Substitutions in a helical minibinder against an Austropuccinia psidii protein

The target was a peptidase A2 domain-containing protein from Austropuccinia psidii MF-1, possibly a single domain of it.

Target sequence: MCKTKPARDKGYTAGASGITSIRMNDIEAKVNLDTGAFCTCVGKYYLQVLLPGWNNNLLPIEGVQFSSASSNLYPLGILDTNVVFQHPAESIRMKTEIGVMDNCTSQHIILGNDHLNIYGIDINNHKDRYFTIGDNKRQKFAFSNMPKQISVVSSVKDTYKD

Starting design, a 94-residue minibinder: MSIRRRIAAALFGAQGLMRQGRIALEEGAPEARKKEIRNKLQNSIDETKRVMAETKRRLAKAKKKDDIDYYKKTIINQAITIQQMKSKKRELAQ

The predicted pose of the binder on its target:
């Protein structure tokens, strides 16, 4: 039985993963390979930047209505598309089914465990940070070099007083 | 079996079946194998729907914010997974 991390467990490792660039319909997009996310998703605002007219081709999602109206996360549909992971040796095209979410402001696609498991994506975080796709474990894909602490807004938050 | 274990079993089981479907498509598997996977996907869809119905009942009774948030997120994950399985069935039928 696999344990899932609590959504609010934010140590250093909620989504202990990395951002990489991919191509989607000739547009560069950022993808976060996120082992803390069960499903692959994207916010509608980022998707509008990537793919204007996105709402013409969504597959329906049924059965998601909550009696309490205050959900901040609401699925609008599923985008079924191809993304290309580029590599000097051989690029890989992946059919990707992405939940499109309302009220999400992330500026990257979240590639969750659904696609990590379906496509056999292994993430190495030990010495060199890379990932592999499928059976070819010799073909290493790079993450973008973003420092983990990249906040350009560095308000020193008042944590706890003595 | 607890509801959390049942939720996890159904969702990760669905991912395993979809992986089998992807591999079968890439390898050009025989029609008999693709039909077998489609049948397993349908059974997984039906079970995920049953677990989702129970998850909705649990949400209706939940009082703690953490439980409410968990059940709402779970229902979204279940709904997305059901559609992904339906899509994989269609691919395997082509």
């Amino acid at each position: 039985m696999c344990k899932t991390k609590p959504a609010r467990d934010k140590g250093y490792t909620a989504g202990a993963s990395g951002i990489t660039s991919i191509r989607m319909n000739d547009i560069e997009a950022k993808v976060n390979l996120d082992t803390g996310a069960f499903c692959t998703c994207v916010g509608k605002y980022y998707l509008q930047v990537l793919l204007p007219g996105w709402n013409n081709n969504l597959l329906p999602i049924e059965g998601v209505q909550f009696s309490s109206a205050s959900s901040n996360l609401y699925p609008l549909g599923i985008l079924d598309t191809n993304v290309v992971f580029q590599h000097p040796a051989e690029s890989i095209r992946m059919k990707t089914e992405i939940g499109v979410m309302d009220n999400c402001t992330s500026q990257h696609i979240i590639l969750g465990n659904d696609h990590l498991n379906i496509y056999g994506i292994d993430i190495n975080n030990h010495k060199d940070r890379y990932f592999t796709i499928g059976d070819n474990k010799r073909q290493k894909f790079a993450f973008s070099n973003m420092p983990k602490q990249i906040s350009v807004v560095s308000s020193v938050k008042d944590t706890y007083k003595d | 079996m607890s509801i959390r274990r049942r939720i996890a079993a159904a969702l990760f089981g669905a991912q395993g079946l979809m992986r089998q479907g992807r591999i079968a498509l890439e390898e050009g598997a025989p029609e008999a194998r693709k039909k077998e996977i489609r049948n397993k996907l349908q059974n997984s869809i039906d079970e995920t729907k049953r677990v989702m119905a129970e998850t909705k009942r649990r949400l209706a009774k939940a009082k703690k914010k953490d439980d409410i948030d968990y059940y709402k997120k779970t229902i979204i994950n279940q709904a997305i997974t059901i559609q992904q399985m339906k899509s994989k069935k269609r691919e395997l039928a082509q």

The binder's first helix lay across target F38 and the helical stretch from D114 to Y119. Its third helix ran from target F66 past C39 and I78 to E97 and K95, while the second met G63 and F66. All structures and outcomes here were computed by prediction, and none was measured. Each candidate was built on the best design so far, called the working design, and every substitution was in the binder.

The first candidate, N77→D, was predicted to associate with the target far less readily than the starting design. N77, on the third helix, had rested against target F38 and C39, and the variant could not be placed reliably. A negative charge was probably costly beside these nonpolar side chains.

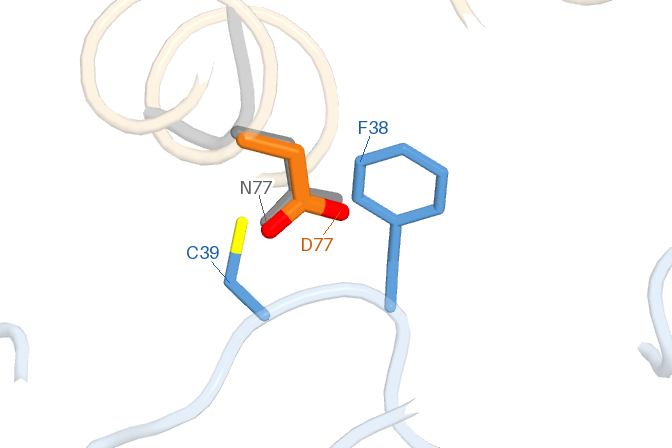
N77→D on the earlier pose near target F38 and C39, with the old side chain gray, the new one orange and target residues blue. Each close-up shows one of several predicted models, with close polar atoms joined by dashes; the discussion ignores those that don't recur across predictions.

Next came T81→L, which sharply lowered the predicted affinity. One turn further along, T81 had only grazed the same target pair, F38 and C39. Leucine gave no dependable complex, perhaps because there was too little room for it.

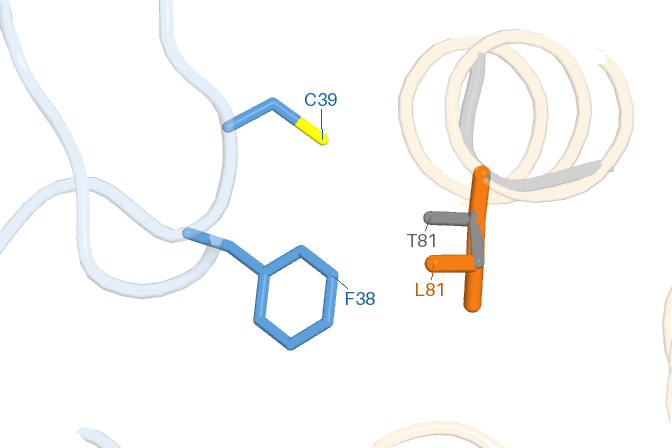
T81→L on the earlier pose, near target F38 and C39.

With A8→S, predicted binding went down steeply. Neither side chain at this first-helix position held a steady contact, yet the binder shifted and its Q84 lost a hydrogen bond to the backbone of target E97. Local contacts did not explain the loss.

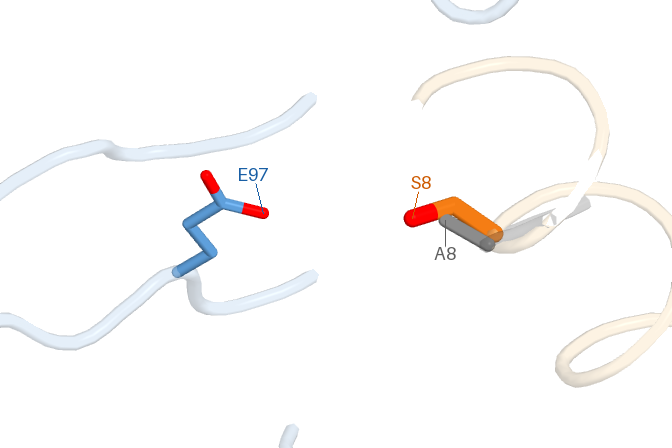
A8→S with the old binder laid onto the new pose, showing target E97.

Computationally, the binder carrying A79→E bound much worse than the working design. The third-helix alanine had brushed target I61, E62 and V64, and the variant found no convincing placement. Glutamate may have been crowded there, or repelled by E62.

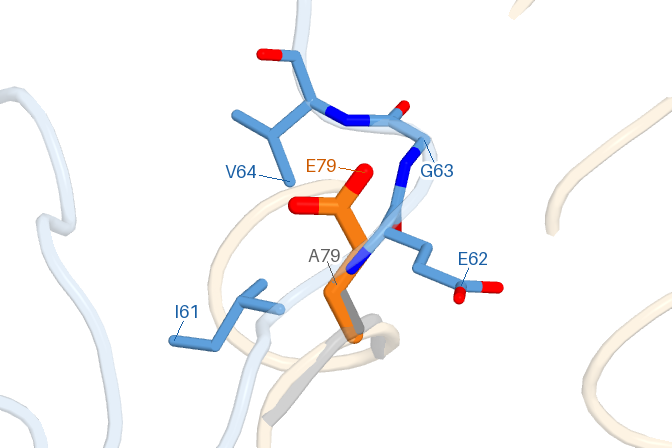
A79→E on the earlier pose, near target I61, E62, G63 and V64.

Swapping in R22→S left a far weaker predicted binder. From the first helix, arginine had lain against target I118 and Y119 and hydrogen-bonded to the I118 backbone. No reliable complex emerged with serine, which was presumably too short for either role.

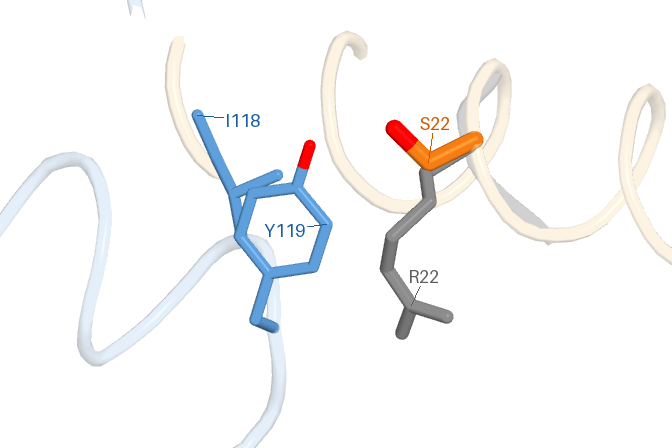
R22→S on the earlier pose, near target I118 and Y119.

The D66→W variant was expected to associate much less readily than the working design. Binder D66, on the third helix, had no lasting target contact, so lost contacts could not explain why the variant's placement became uncertain.

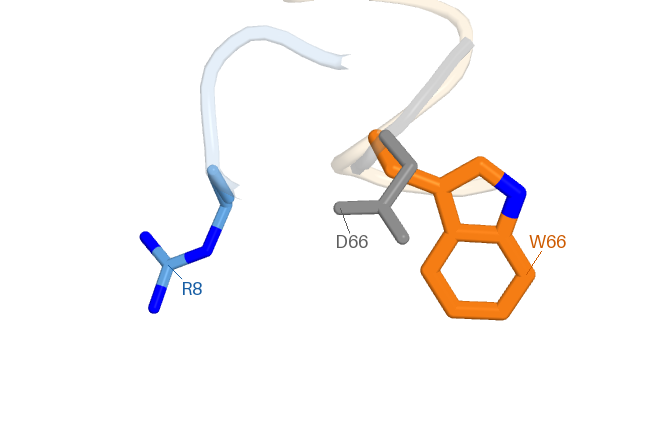
D66→W on the earlier pose, with target R8.

The next candidate, Q83→H, raised the predicted affinity. On the third helix, glutamine had packed only against target I78. Histidine kept that contact, added target L59, D80 and E97, and hydrogen-bonded to D80. Its flat, polar ring seemed suited to a patch mixing hydrophobic and acidic residues. Binder K86 also gained a salt bridge to target E62, and binder S87 settled against E97. Binder Q84 lost its bond to the E97 backbone, and binder E91 lost its salt bridge to target K95 but moved away from the like charge of E97. This became the working design.

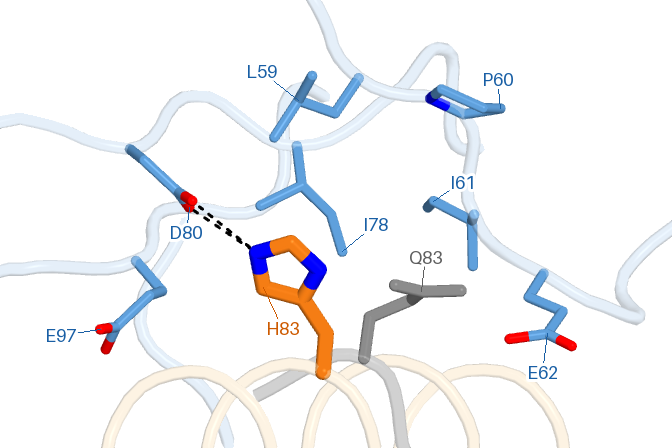
Q83→H among target L59, I61, E62, I78, D80 and E97.

Under A79→W, modelled binding fell steeply. Alanine's light touch on target I61, E62 and V64 gave way to no trustworthy pose. Since both an acid and an aromatic fared badly here, limited space was the simplest inference.

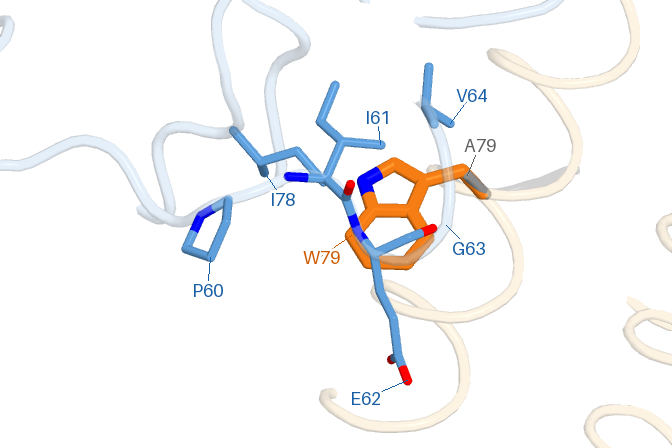
A79→W on the earlier pose, near target I61, E62, V64 and I78.

In the calculations, D69→N bound comparably to the working design. This third-helix aspartate had skimmed target S70, and asparagine skimmed target N72 instead. Charge appeared to matter little at so marginal a contact, and the substitution was not kept.

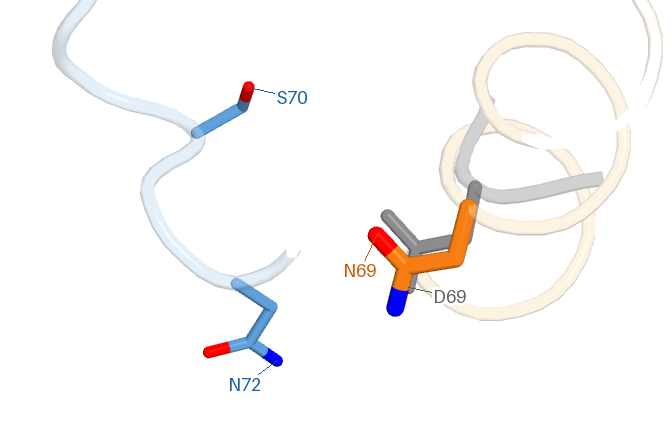
D69→N near target S70 and N72.

Introducing M18→G made for a much weaker predicted binder. The first-helix methionine had packed against target I118, which glycine hardly reached. The binder shifted, and its Q15, R19 and H83 lost packing against target F38, I118 and D80, respectively. Removing the side chain probably took away a hydrophobic support, and glycine may also have loosened the helix.

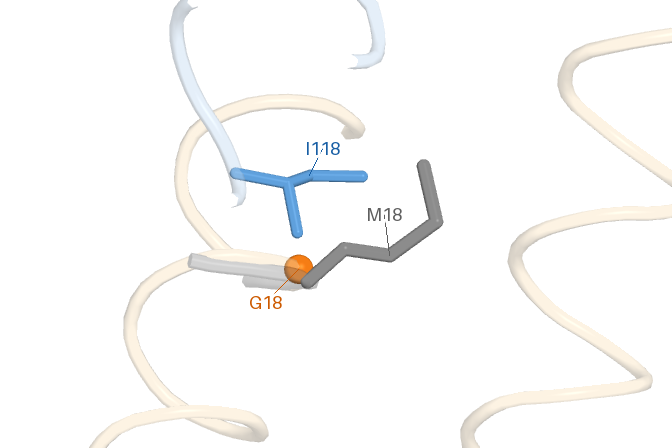
M18→G beside target I118.

The R19→T candidate was computed to associate far less readily than the working design. This first-helix arginine had hydrogen-bonded to the backbone of target N117 and leaned on I118. Threonine, short and branched, likely lacked the reach, and the complex was left unresolved.

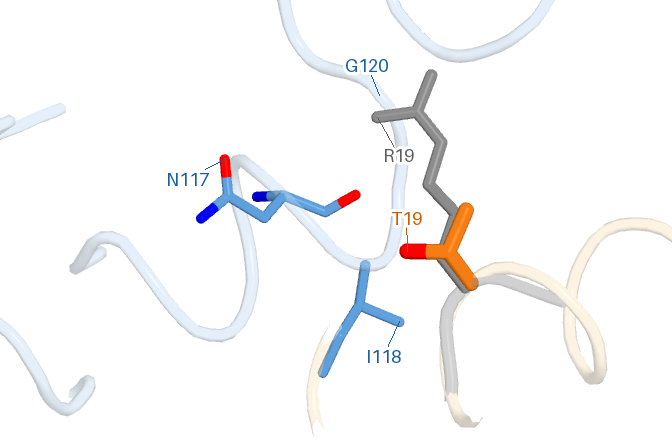
R19→T on the earlier pose, near target N117, I118 and G120.

At the same position, R19→Q lowered the predicted affinity greatly. Glutamine is longer than threonine and can donate hydrogen bonds, but it too gave no credible pose. Together, the two suggested that the site by target N117 and I118 needed arginine's length or charge.

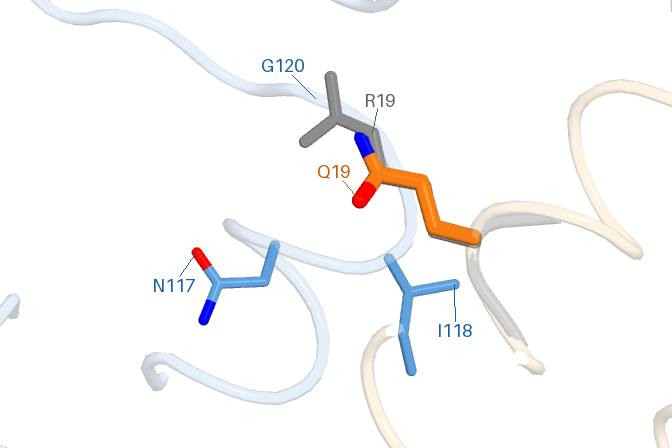
R19→Q on the earlier pose, near target N117, I118 and G120.

With K65→R, predicted binding stayed about level. Neither residue engaged the target steadily from this spot on the third helix, and the positive charge was preserved. The working design kept its lysine.

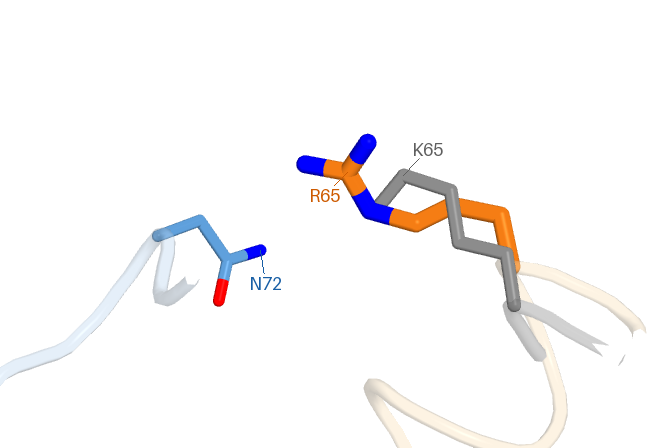
K65→R, with target N72.

Computationally, Q15→F bound more favorably than the working design. The first-helix glutamine had packed against target F38 and D114 and hydrogen-bonded to N117. Phenylalanine gave up that bond but packed against all three and N113, so broader coverage beside the aromatic F38 plausibly outweighed it. Binder R19 traded its own hydrogen bond for packing on N117, binder I76 reached target M101, and binder Q84 regained its bond to the E97 backbone. Binder H83 and S87 lost packing on target D80 and E97, respectively. The substitution joined Q83→H in the working design.

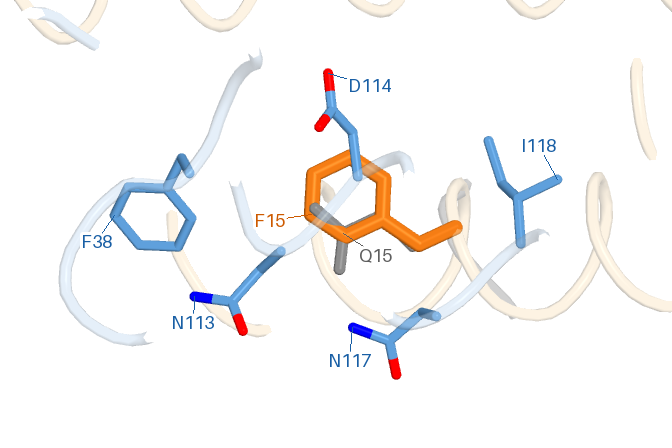
Q15→F among target F38, N113, D114, N117 and I118.

Swapping in M18→F produced a far weaker predicted binder. Phenylalanine still packed against target I118, but binder H83 lost its hydrogen bond to target D80 and its packing on E97. Binder R19 went from packing on N117 back to bonding with its backbone, while binder K73 and A79 picked up target M1 and I61. The rigid ring may have tilted the binder. Alongside the glycine result, this suggested a need for a flexible side chain of methionine's size.

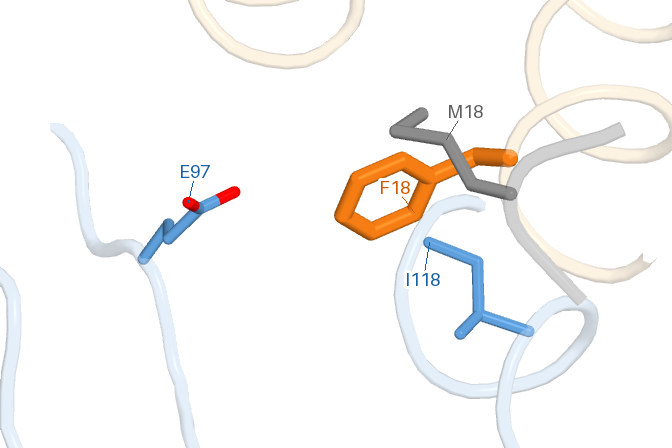
M18→F, with target I118 and E97.

The best design overall carried Q15→F/Q83→H. It had a confidently modelled interface and was predicted to bind better than the start.

Final design: MSIRRRIAAALFGAFGLMRQGRIALEEGAPEARKKEIRNKLQNSIDETKRVMAETKRRLAKAKKKDDIDYYKKTIINQAITIHQMKSKKRELAQ

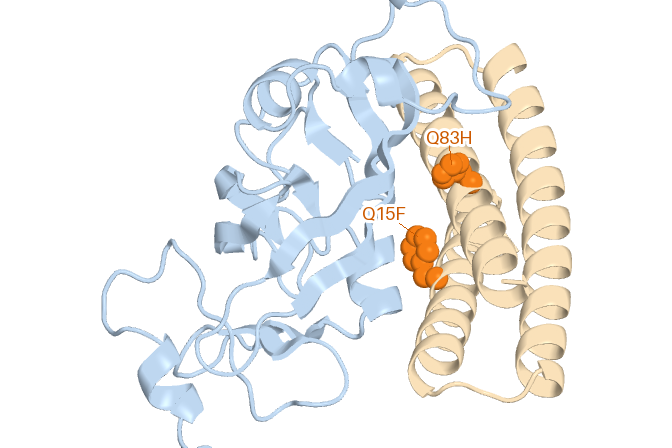
The whole final complex, with the target pale blue, the binder pale orange and the substituted side chains as orange spheres.

For this target, the predictions favored an aromatic at binder position 15, covering target F38 and the N113 to N117 stretch, with methionine at 18 and arginines at 19 and 22 gathered around target I118. On the third helix they favored histidine at 83, between the target's hydrophobic L59 and I78 and acidic D80 and E97, and neutral asparagine at 77 against target F38 and C39. Binder L59, K72, I75 and I76 covered target F66, and binder Q84, K86 and S87 supplied polar contacts, though none of these was varied.

The predictions disfavored enlarging binder A79 or T81, putting an acid at 77, shortening either arginine, and using glycine or phenylalanine at 18. Conservative substitutions at 65 and 69 made little difference, but serine at 8 and tryptophan at 66 were both costly in the models, so a lack of steady contact did not make a position safe to change.